# Reading a binder interface edit by edit: a minibinder against an Imm61 family immunity protein

The target is an Imm61 family immunity protein from *Mycolicibacterium*, and the binder is a 65-residue minibinder.

Target sequence: MTSPHISGQLIEWARRAGYELTPEDHSGAALFWSCPGGEIRYYIRLDAGGVLLTKAERAAEEQFELWGASIDVIERHLFGVFGWDIRSINRLPRIKTSRKIEEIADGYRITDVNAEGYRRLLDQHGSAVATARGKLSGVSVLVELSHLITVPIEKIRSSYEHPDGRPLFRV

Starting binder sequence: MERLIRRFAELFSEMSPEDAEEVFSMFRDAFGDELPAPPESDEELLAVLTEEMWEDLVDVMELIR

Co-folded model of the target and the binder:
């Protein structure tokens, strides 16, 4: 009950990026850790009616990465995170993902940054889909996410495997 | 703050001119109203950044690389 269920598709994808999953760590989180030494760790927890993703590097404390209204949102974000690592490992060309506010997926919008430095991604009904931190970087995170949550997982995987990023991305 | 500036220099050195222009354009769109005066150059812009702005600039550059 304490850790969210992680899909087999994401587990396999993460392994290609050099990460292994501990399904439930001592704190109740699902934990992706970079092999062999766990220098980079992603923690996934049920939180505030959704799912919280944090990241820790080396001895540093966990830092907020993303909150999603569901595990599916967090998984799609992580397909992107690990997808970049997979491209680097396979020495594929750099691609351009959507990053600017004008590139946001149709029907979605991003709120102004609040007093604590967070922005929300809203669907066409005004429901919060995700929360990201950063007046600048939060825009890019949420714009990219808006394109990941609207397509089949297979399309995300094939796009990150394609030298030109097609069909989802472009060079 | 010194760590962020050093990381910026590393990322910037690996970045294409086109991506660098995009990053600074996005930065001006996000933070332009918070600057004391419109900077006349990228060097002038970097000279006035707060630690939060540096952190955010580096964060977006990490996403783009």

Every structure and binding outcome below is computed, not measured, so experiments could tell a different story.

## 1. D19W/E22N/D59E

Re: D19W/E22N/D59E on this binder, it was predicted to bind the target far more loosely than the parent (here, the starting design). In the parent, D19 on helix 2 formed a salt bridge with target K96, E22 one turn along lay against target K100, and D59 on helix 4 paired with target R133. The model could not place the edited binder reliably, so there are no new contacts to read. A likely factor is that W19 and N22 removed two negative charges facing a positive patch, while E59 kept its charge. The parent stayed as it was.

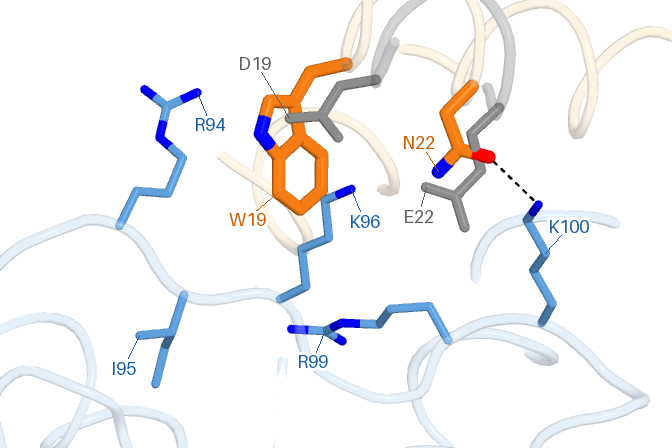
Close-up of D19W and E22N near target R94, K96, R99 and K100, with the old side chains in gray, the new ones in orange and the target's residues in blue. These views use one predicted model apiece and draw its polar contacts as dashes; the discussion ignores those that don't recur across predictions.

## 2. E22K/A30E/L63Y

With E22K/A30E/L63Y in place, the binder was predicted to underperform the parent by a wide margin. E22 lay against target K100, with target E103 also close by. A30, further along helix 2, rested on target K135 and L136 and made a backbone hydrogen bond to K135. L63 on helix 4 covered target V141. None of the replacements could be read, because the predicted complex was not dependable. K22 probably hurt by putting a positive charge beside K100, though the three edits can't be separated. The parent was kept.

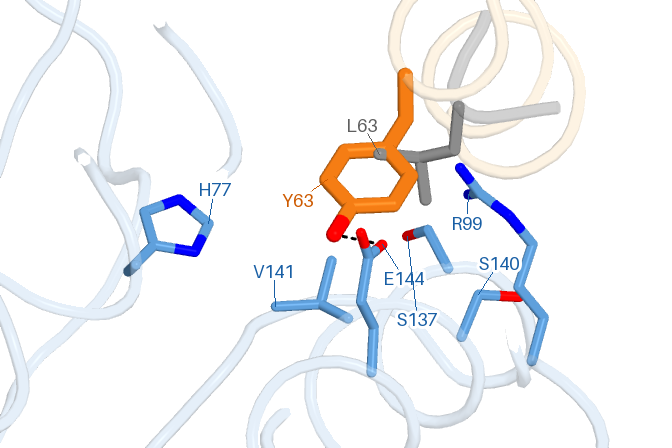
Close-up of L63Y on helix 4, with target H77, R99, S137, S140, V141 and E144 drawn.

## 3. D56M/L63Q/R65F

Introducing D56M/L63Q/R65F was predicted to lower binding to the target sharply. D56 on helix 4 was the parent's busiest polar residue: its side chain hydrogen-bonded to the backbone of target K135, L136 and S137 and to the S137 side chain, while also touching G134 and L136. L63 sat on target V141, and R65, in the tail, made a backbone hydrogen bond to target R94. The variant had no trustworthy pose. Methionine can't replace the hydrogen bonds of an aspartate side chain, which plausibly contributed. The parent didn't change.

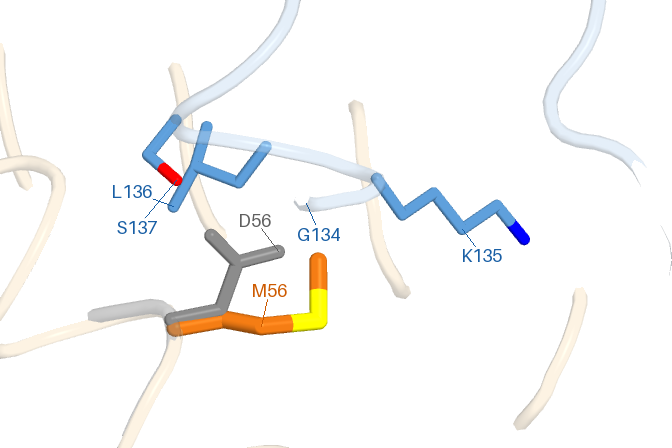
Close-up of D56M, laid onto the earlier design's pose, beside target G134, K135, L136 and S137.

## 4. E22V/F31M/D56N

What E22V/F31M/D56N did to binding, by prediction, was weaken it severely. Before the edit, E22 lay along target K100, F31 on helix 2 covered part of target K135, and D56 held its hydrogen bonds to the 135–137 stretch. Again, the model gave no firm placement for the new side chains. N56 could still hydrogen-bond, so that edit is hard to judge here. V22 is easier to suspect, since it took a negative charge away from target lysine. The parent carried on unedited.

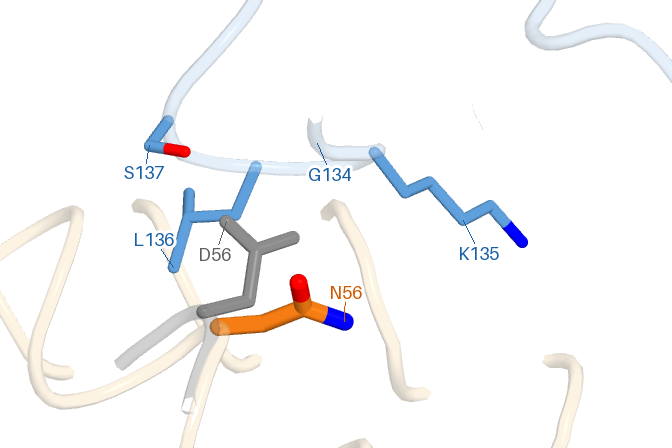
Close-up of D56N, laid onto the earlier design's pose, beside target G134, K135, L136 and S137.

## 5. E14R

The predicted binding call for E14R against the target was a gain, and E14R was carried into the new parent. Position 14 is on helix 1, where the glutamate had no lasting contact with the target. With arginine there, the residue's backbone hydrogen-bonded to target R94, and L63 on helix 4 also reached target S140. This was a single edit, so the gain belongs to it. The contacts don't explain it well, though: the new hydrogen bond comes from the backbone, and the arginine side chain itself showed no target contact.

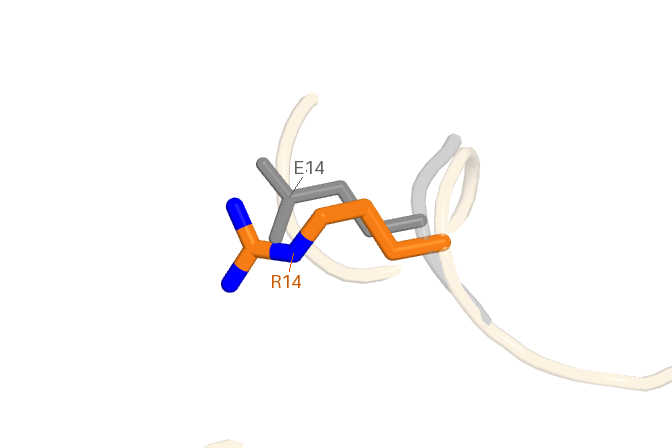
Close-up of E14R on helix 1, with no target residue close enough to be drawn.

## 6. D19E/M26Q/R65Q

Re: D19E/M26Q/R65Q on this binder, the prediction was much looser binding than the parent's. D19 had been paired with target R99; E19 paired with target R94 instead. M26, in the middle of helix 2, had sat against target K100 and L136, but Q26 made only slight contact with either. R65 had lain on target W84, and Q65 touched nothing consistently. The backbone hydrogen bond from R14 and the L63 contact with S140 disappeared too. Swapping greasy methionine for polar glutamine beside L136 probably cost something, but its share is unknown. The parent kept D19, M26 and R65.

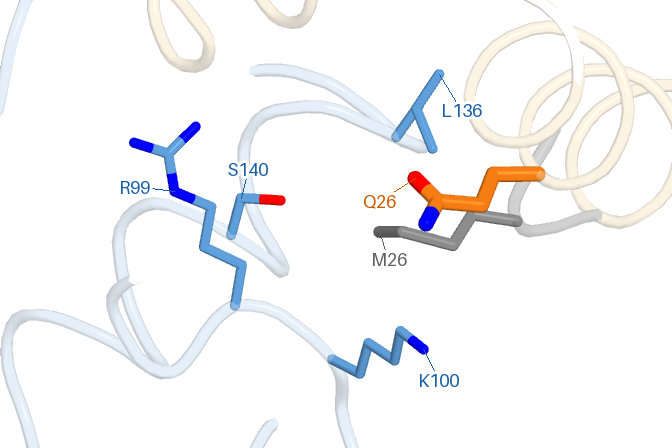
Close-up of M26Q on helix 2, with target R99, K100, L136 and S140 drawn.

## 7. E22W/M26D/L63T

With E22W/M26D/L63T in place, the binder was expected to fall far behind the parent. In this parent, E22 formed salt bridges with target K96, R99 and K100. W22 still lay against R99 and K100 but had no charge to offer them. D26 gained a salt bridge with R99 and gave up methionine's contact with K100 and L136. T63 only grazed S140 and lost V141. E18 picked up a salt bridge with K96, which evidently wasn't enough to compensate. Losing the acid at 22 is a reasonable suspect. The parent was unchanged.

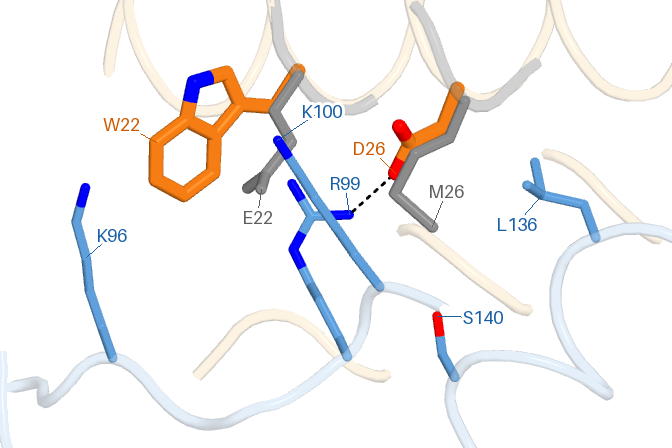
Close-up of E22W and M26D on helix 2, with target K96, R99, K100, L136 and S140 drawn.

## 8. F31Y/D56E/V60M

Introducing F31Y/D56E/V60M was predicted to lower binding by a large amount. The contacts don't show why. Y31 still covered target K135, and E56 kept every contact D56 had made, including the hydrogen bonds to K135, L136 and S137. M60, on helix 4, held on to target L136 and S137 and added S140. The only other change was L63 shifting from S140 to S137. A list of preserved contacts clearly doesn't guarantee a preserved prediction. None of the three edits was kept.

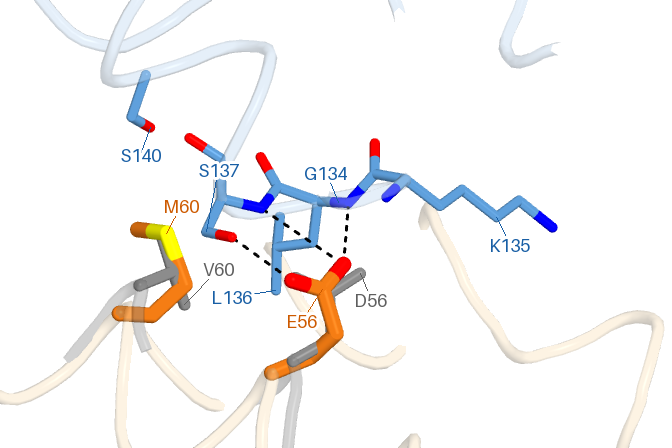
Close-up of D56E and V60M on helix 4, with target G134, K135, L136, S137 and S140 drawn.

## 9. D56P/V60A/R65K

What D56P/V60A/R65K did to binding, according to the model, was weaken it drastically. The parent's D56 anchored the 134–137 stretch of the target, V60 rested on L136 and S137 one turn later, and R65 lay on W84. The edited complex had no dependable pose. Proline fits poorly inside a helix and has no acid group to replace aspartate's, so P56 may well have done damage on both counts. A60 is also smaller than valine, leaving less surface to cover the target. The parent stayed in place.

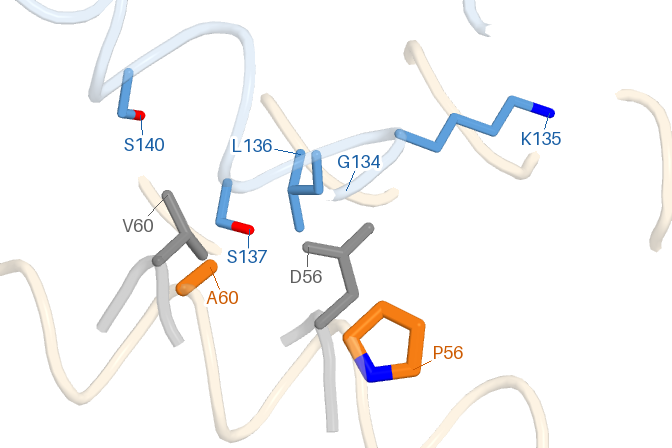
Close-up of D56P and V60A on helix 4, with target G134, K135, L136, S137 and S140 drawn.

## 10. E18D/E22D/V60F

The binding call for E18D/E22D/V60F against the target was a predicted gain, and all three edits joined the parent. D22 kept the salt bridges with target K96, R99 and K100, now resting on R99 instead of K100, and was no longer listed as crowding the like-charged E103. F60 kept V60's contacts with L136 and S137 and added R99 and S140, probably because the larger aromatic ring covers more surface. Position 18 had no lasting contact before or after. R65 gained a salt bridge with target D85, while L63 lost S140. The gain belongs to the set, not to any one edit.

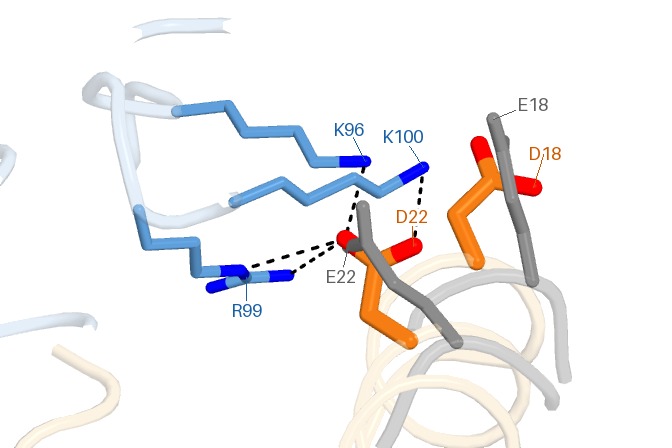
Close-up of E18D and E22D on helix 2, with target K96, R99 and K100 drawn.

## 11. E34D/P38D/S41T

Re: E34D/P38D/S41T on this binder, it was predicted to bind the target about as well as the parent. E34, near the end of helix 2, had a salt bridge with target K135, and D34 kept it, as expected for a side chain of the same charge. Positions 38 and 41 are in the loop that follows and didn't touch the target in either version. The neighboring D33 did lose its own salt bridge with K135, with no visible penalty overall. With nothing gained, the parent was retained.

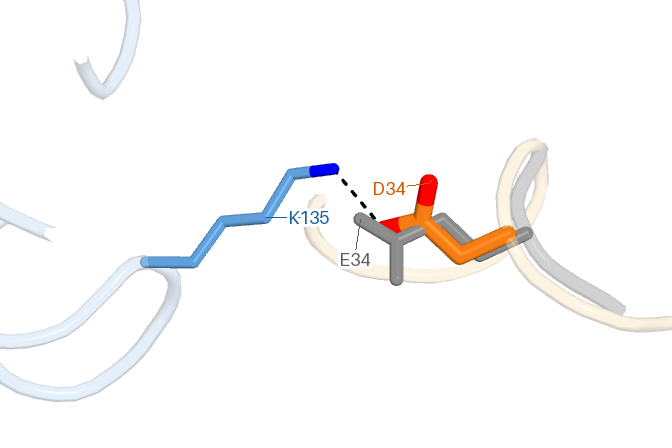
Close-up of E34D on helix 2, with target K135 drawn.

## 12. A30K/F60L/L63F

With A30K/F60L/L63F in place, the binder was predicted to underperform the parent. K30 still met target L136, but it lost the backbone hydrogen bond to K135 and sat near R119, another positive charge. L60 kept only L136 out of F60's four contacts. F63 held V141 and added S140. Elsewhere, M26 traded L136 for V139, F31 reached L136, D56 touched K135, and both D33 and E34 lost their salt bridges with K135. A lysine placed among positive target residues is a plausible contributor. The parent kept A30, F60 and L63.

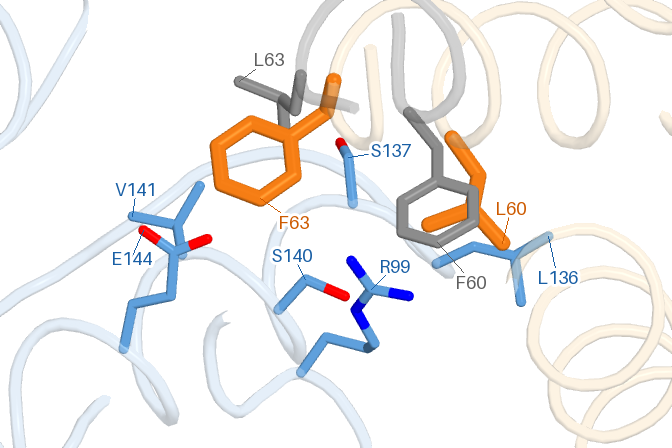
Close-up of F60L and L63F on helix 4, with target R99, L136, S137, S140, V141 and E144 drawn.

## 13. P17D

Introducing P17D was predicted to leave binding to the target essentially intact. Position 17 is at the start of helix 2 and had no steady contact with the target as proline or as aspartate. The one recorded difference was elsewhere: R65 lost its salt bridge with target D85. Since the prediction hardly moved, that salt bridge probably contributed little. The edit was not adopted.

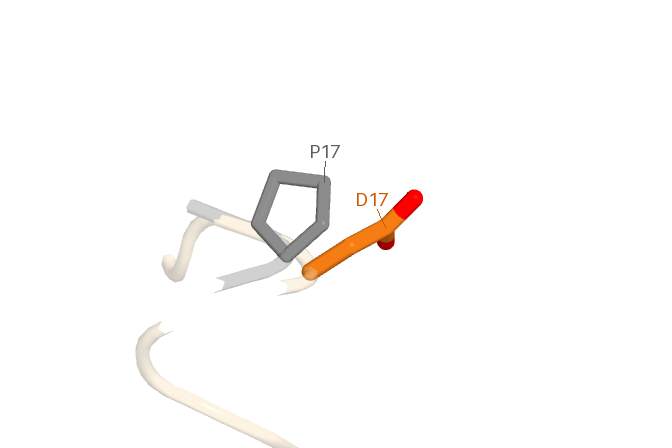
Close-up of P17D on helix 2, with no target residue close enough to be drawn.

## 14. D22L/F31I/E34P

What D22L/F31I/E34P did to binding was, in the prediction, weaken it greatly. L22 touched target K100 but lost all three salt bridges, and D19 and D33 lost theirs with R99 and K135. I31 and P34 each had only a faint hold on K135, where a phenylalanine and a charged glutamate had been. New backbone hydrogen bonds appeared from D56 and F60 to S137 and from I64 to R94, and they didn't rescue the design. The uncharged residue at 22 is again a likely part of the problem. The parent was left alone.

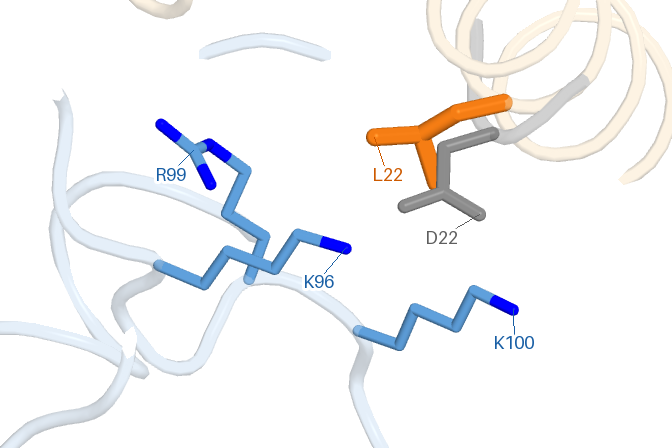
Close-up of D22L on helix 2, with target K96, R99 and K100 drawn.

## 15. F27A/P38D/E62K

The binding call for F27A/P38D/E62K against the target was a predicted gain, and the new parent took all three edits. F27 on helix 2 had lain against target L136, while the much smaller A27 scarcely reached it. F31, one turn on, then made contact with L136 itself, so it may have taken over that surface. D38 in the loop and K62 on helix 4 had no steady target contact. That leaves the gain largely unexplained, and it can't be assigned to one edit.

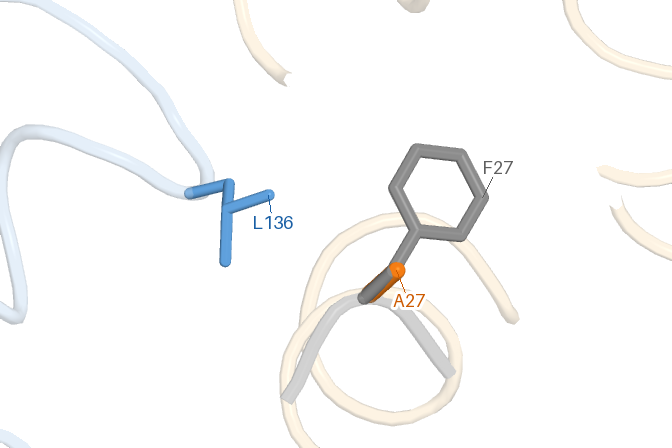
Close-up of F27A on helix 2, with target L136 drawn.

## 16. D22Y/F31V/D33E

Re: D22Y/F31V/D33E on this binder, the model predicted far looser binding than the parent's. Y22 lay against target K100 but had none of D22's salt bridges with K96, R99 and K100. V31 lost both K135 and L136, probably because it is too small to cover what phenylalanine did. E33 kept its charge yet no longer paired with K135. M26 also lost its contacts with R99, K100 and L136, so much of the helix 2 face was gone. L63 touching S137 was the only gain. The parent stood.

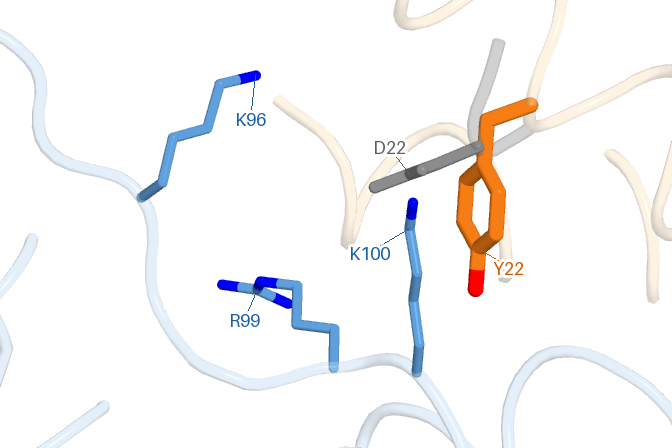
Close-up of D22Y on helix 2, with target K96, R99 and K100 drawn.

## 17. A27P/E34P/D56P

With A27P/E34P/D56P in place, the binder was predicted to do far worse than the parent. A27 had little contact to lose, but E34 had a salt bridge with target K135, and D56 had its full set of hydrogen bonds to K135, L136 and S137. No reliable complex came out of the model. Three prolines within helices 2 and 4 probably disturbed the binder's own fold as well as its contacts. The parent kept all three original residues.

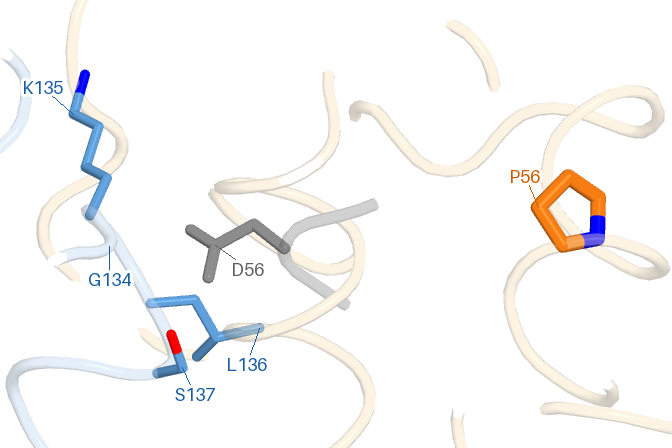
Close-up of D56P, laid onto the earlier design's pose, beside target G134, K135, L136 and S137.

## 18. M26F/L57V/F60M

Introducing M26F/L57V/F60M was predicted to lower binding severely. F26 still met target R99, K100 and L136, and V57 on helix 4 still met L136. M60 kept L136, S137 and S140 but lost R99. D22 also lost its contact with R99 and its salt bridge with K100, while D19 gained K96 and L63 gained S137. The weaker hold on R99 and K100 may be part of the answer, but these changes look small for so large a drop. The parent was not replaced.

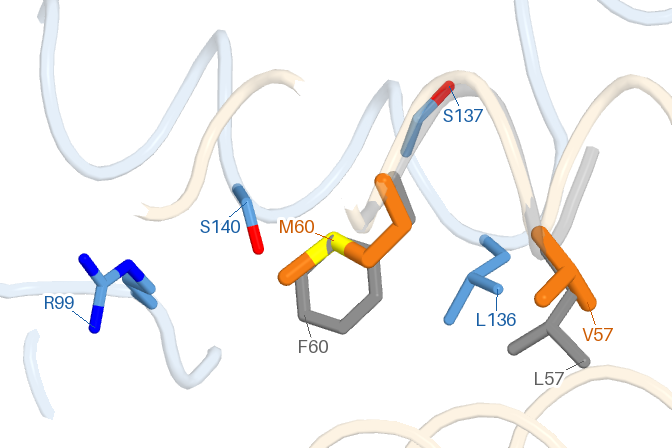
Close-up of L57V and F60M on helix 4, with target R99, L136, S137 and S140 drawn.

## The best design

The best design overall was the parent set in step 15, carrying E14R, E18D, E22D, F27A, P38D, V60F and E62K. It was predicted to bind far better than the start.

Final binder sequence: MERLIRRFAELFSRMSPDDAEDVFSMARDAFGDELPADPESDEELLAVLTEEMWEDLVDFMKLIR

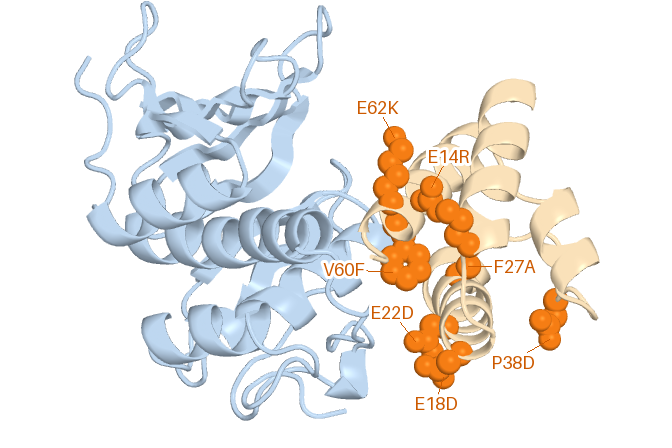
The whole final complex, with the target in pale blue, the binder in pale orange and the side chains that differ from the start as orange spheres.

## What this target wants from a binder

The predictions favor a binder with an acidic edge on helix 2. In the final model, D18, D19 and D22 pair with target K96, R99 and K100, while D33 and E34 pair with K135. Position 22 has the clearest pattern: aspartate came in with a gain, while every uncharged or positive replacement was part of a large predicted loss.

Next to that edge, the predictions favor greasy side chains over target L136 and its neighbors: M26, F31, L57 and F60, with L63 on V141. Phenylalanine at 60 arrived with a gain, and leucine or methionine in its place came with losses. Position 30 seems to want something small, since both glutamate and lysine there were in losing sets.

D56 is best left as aspartate. Methionine, asparagine, glutamate and proline all appeared in heavily losing sets, even though glutamate kept the same contacts. R65 also held its place against phenylalanine, glutamine and lysine.

Things to avoid, on these predictions, are positive charge facing the lysines and arginines, uncharged residues at 22, and proline inside helices 2 and 4. Away from the contacts there is more freedom: P17D changed little, and E14R helped by itself for reasons the contacts don't show. Most other edits were tested in groups, so treat the single-position lessons as leads to test one at a time.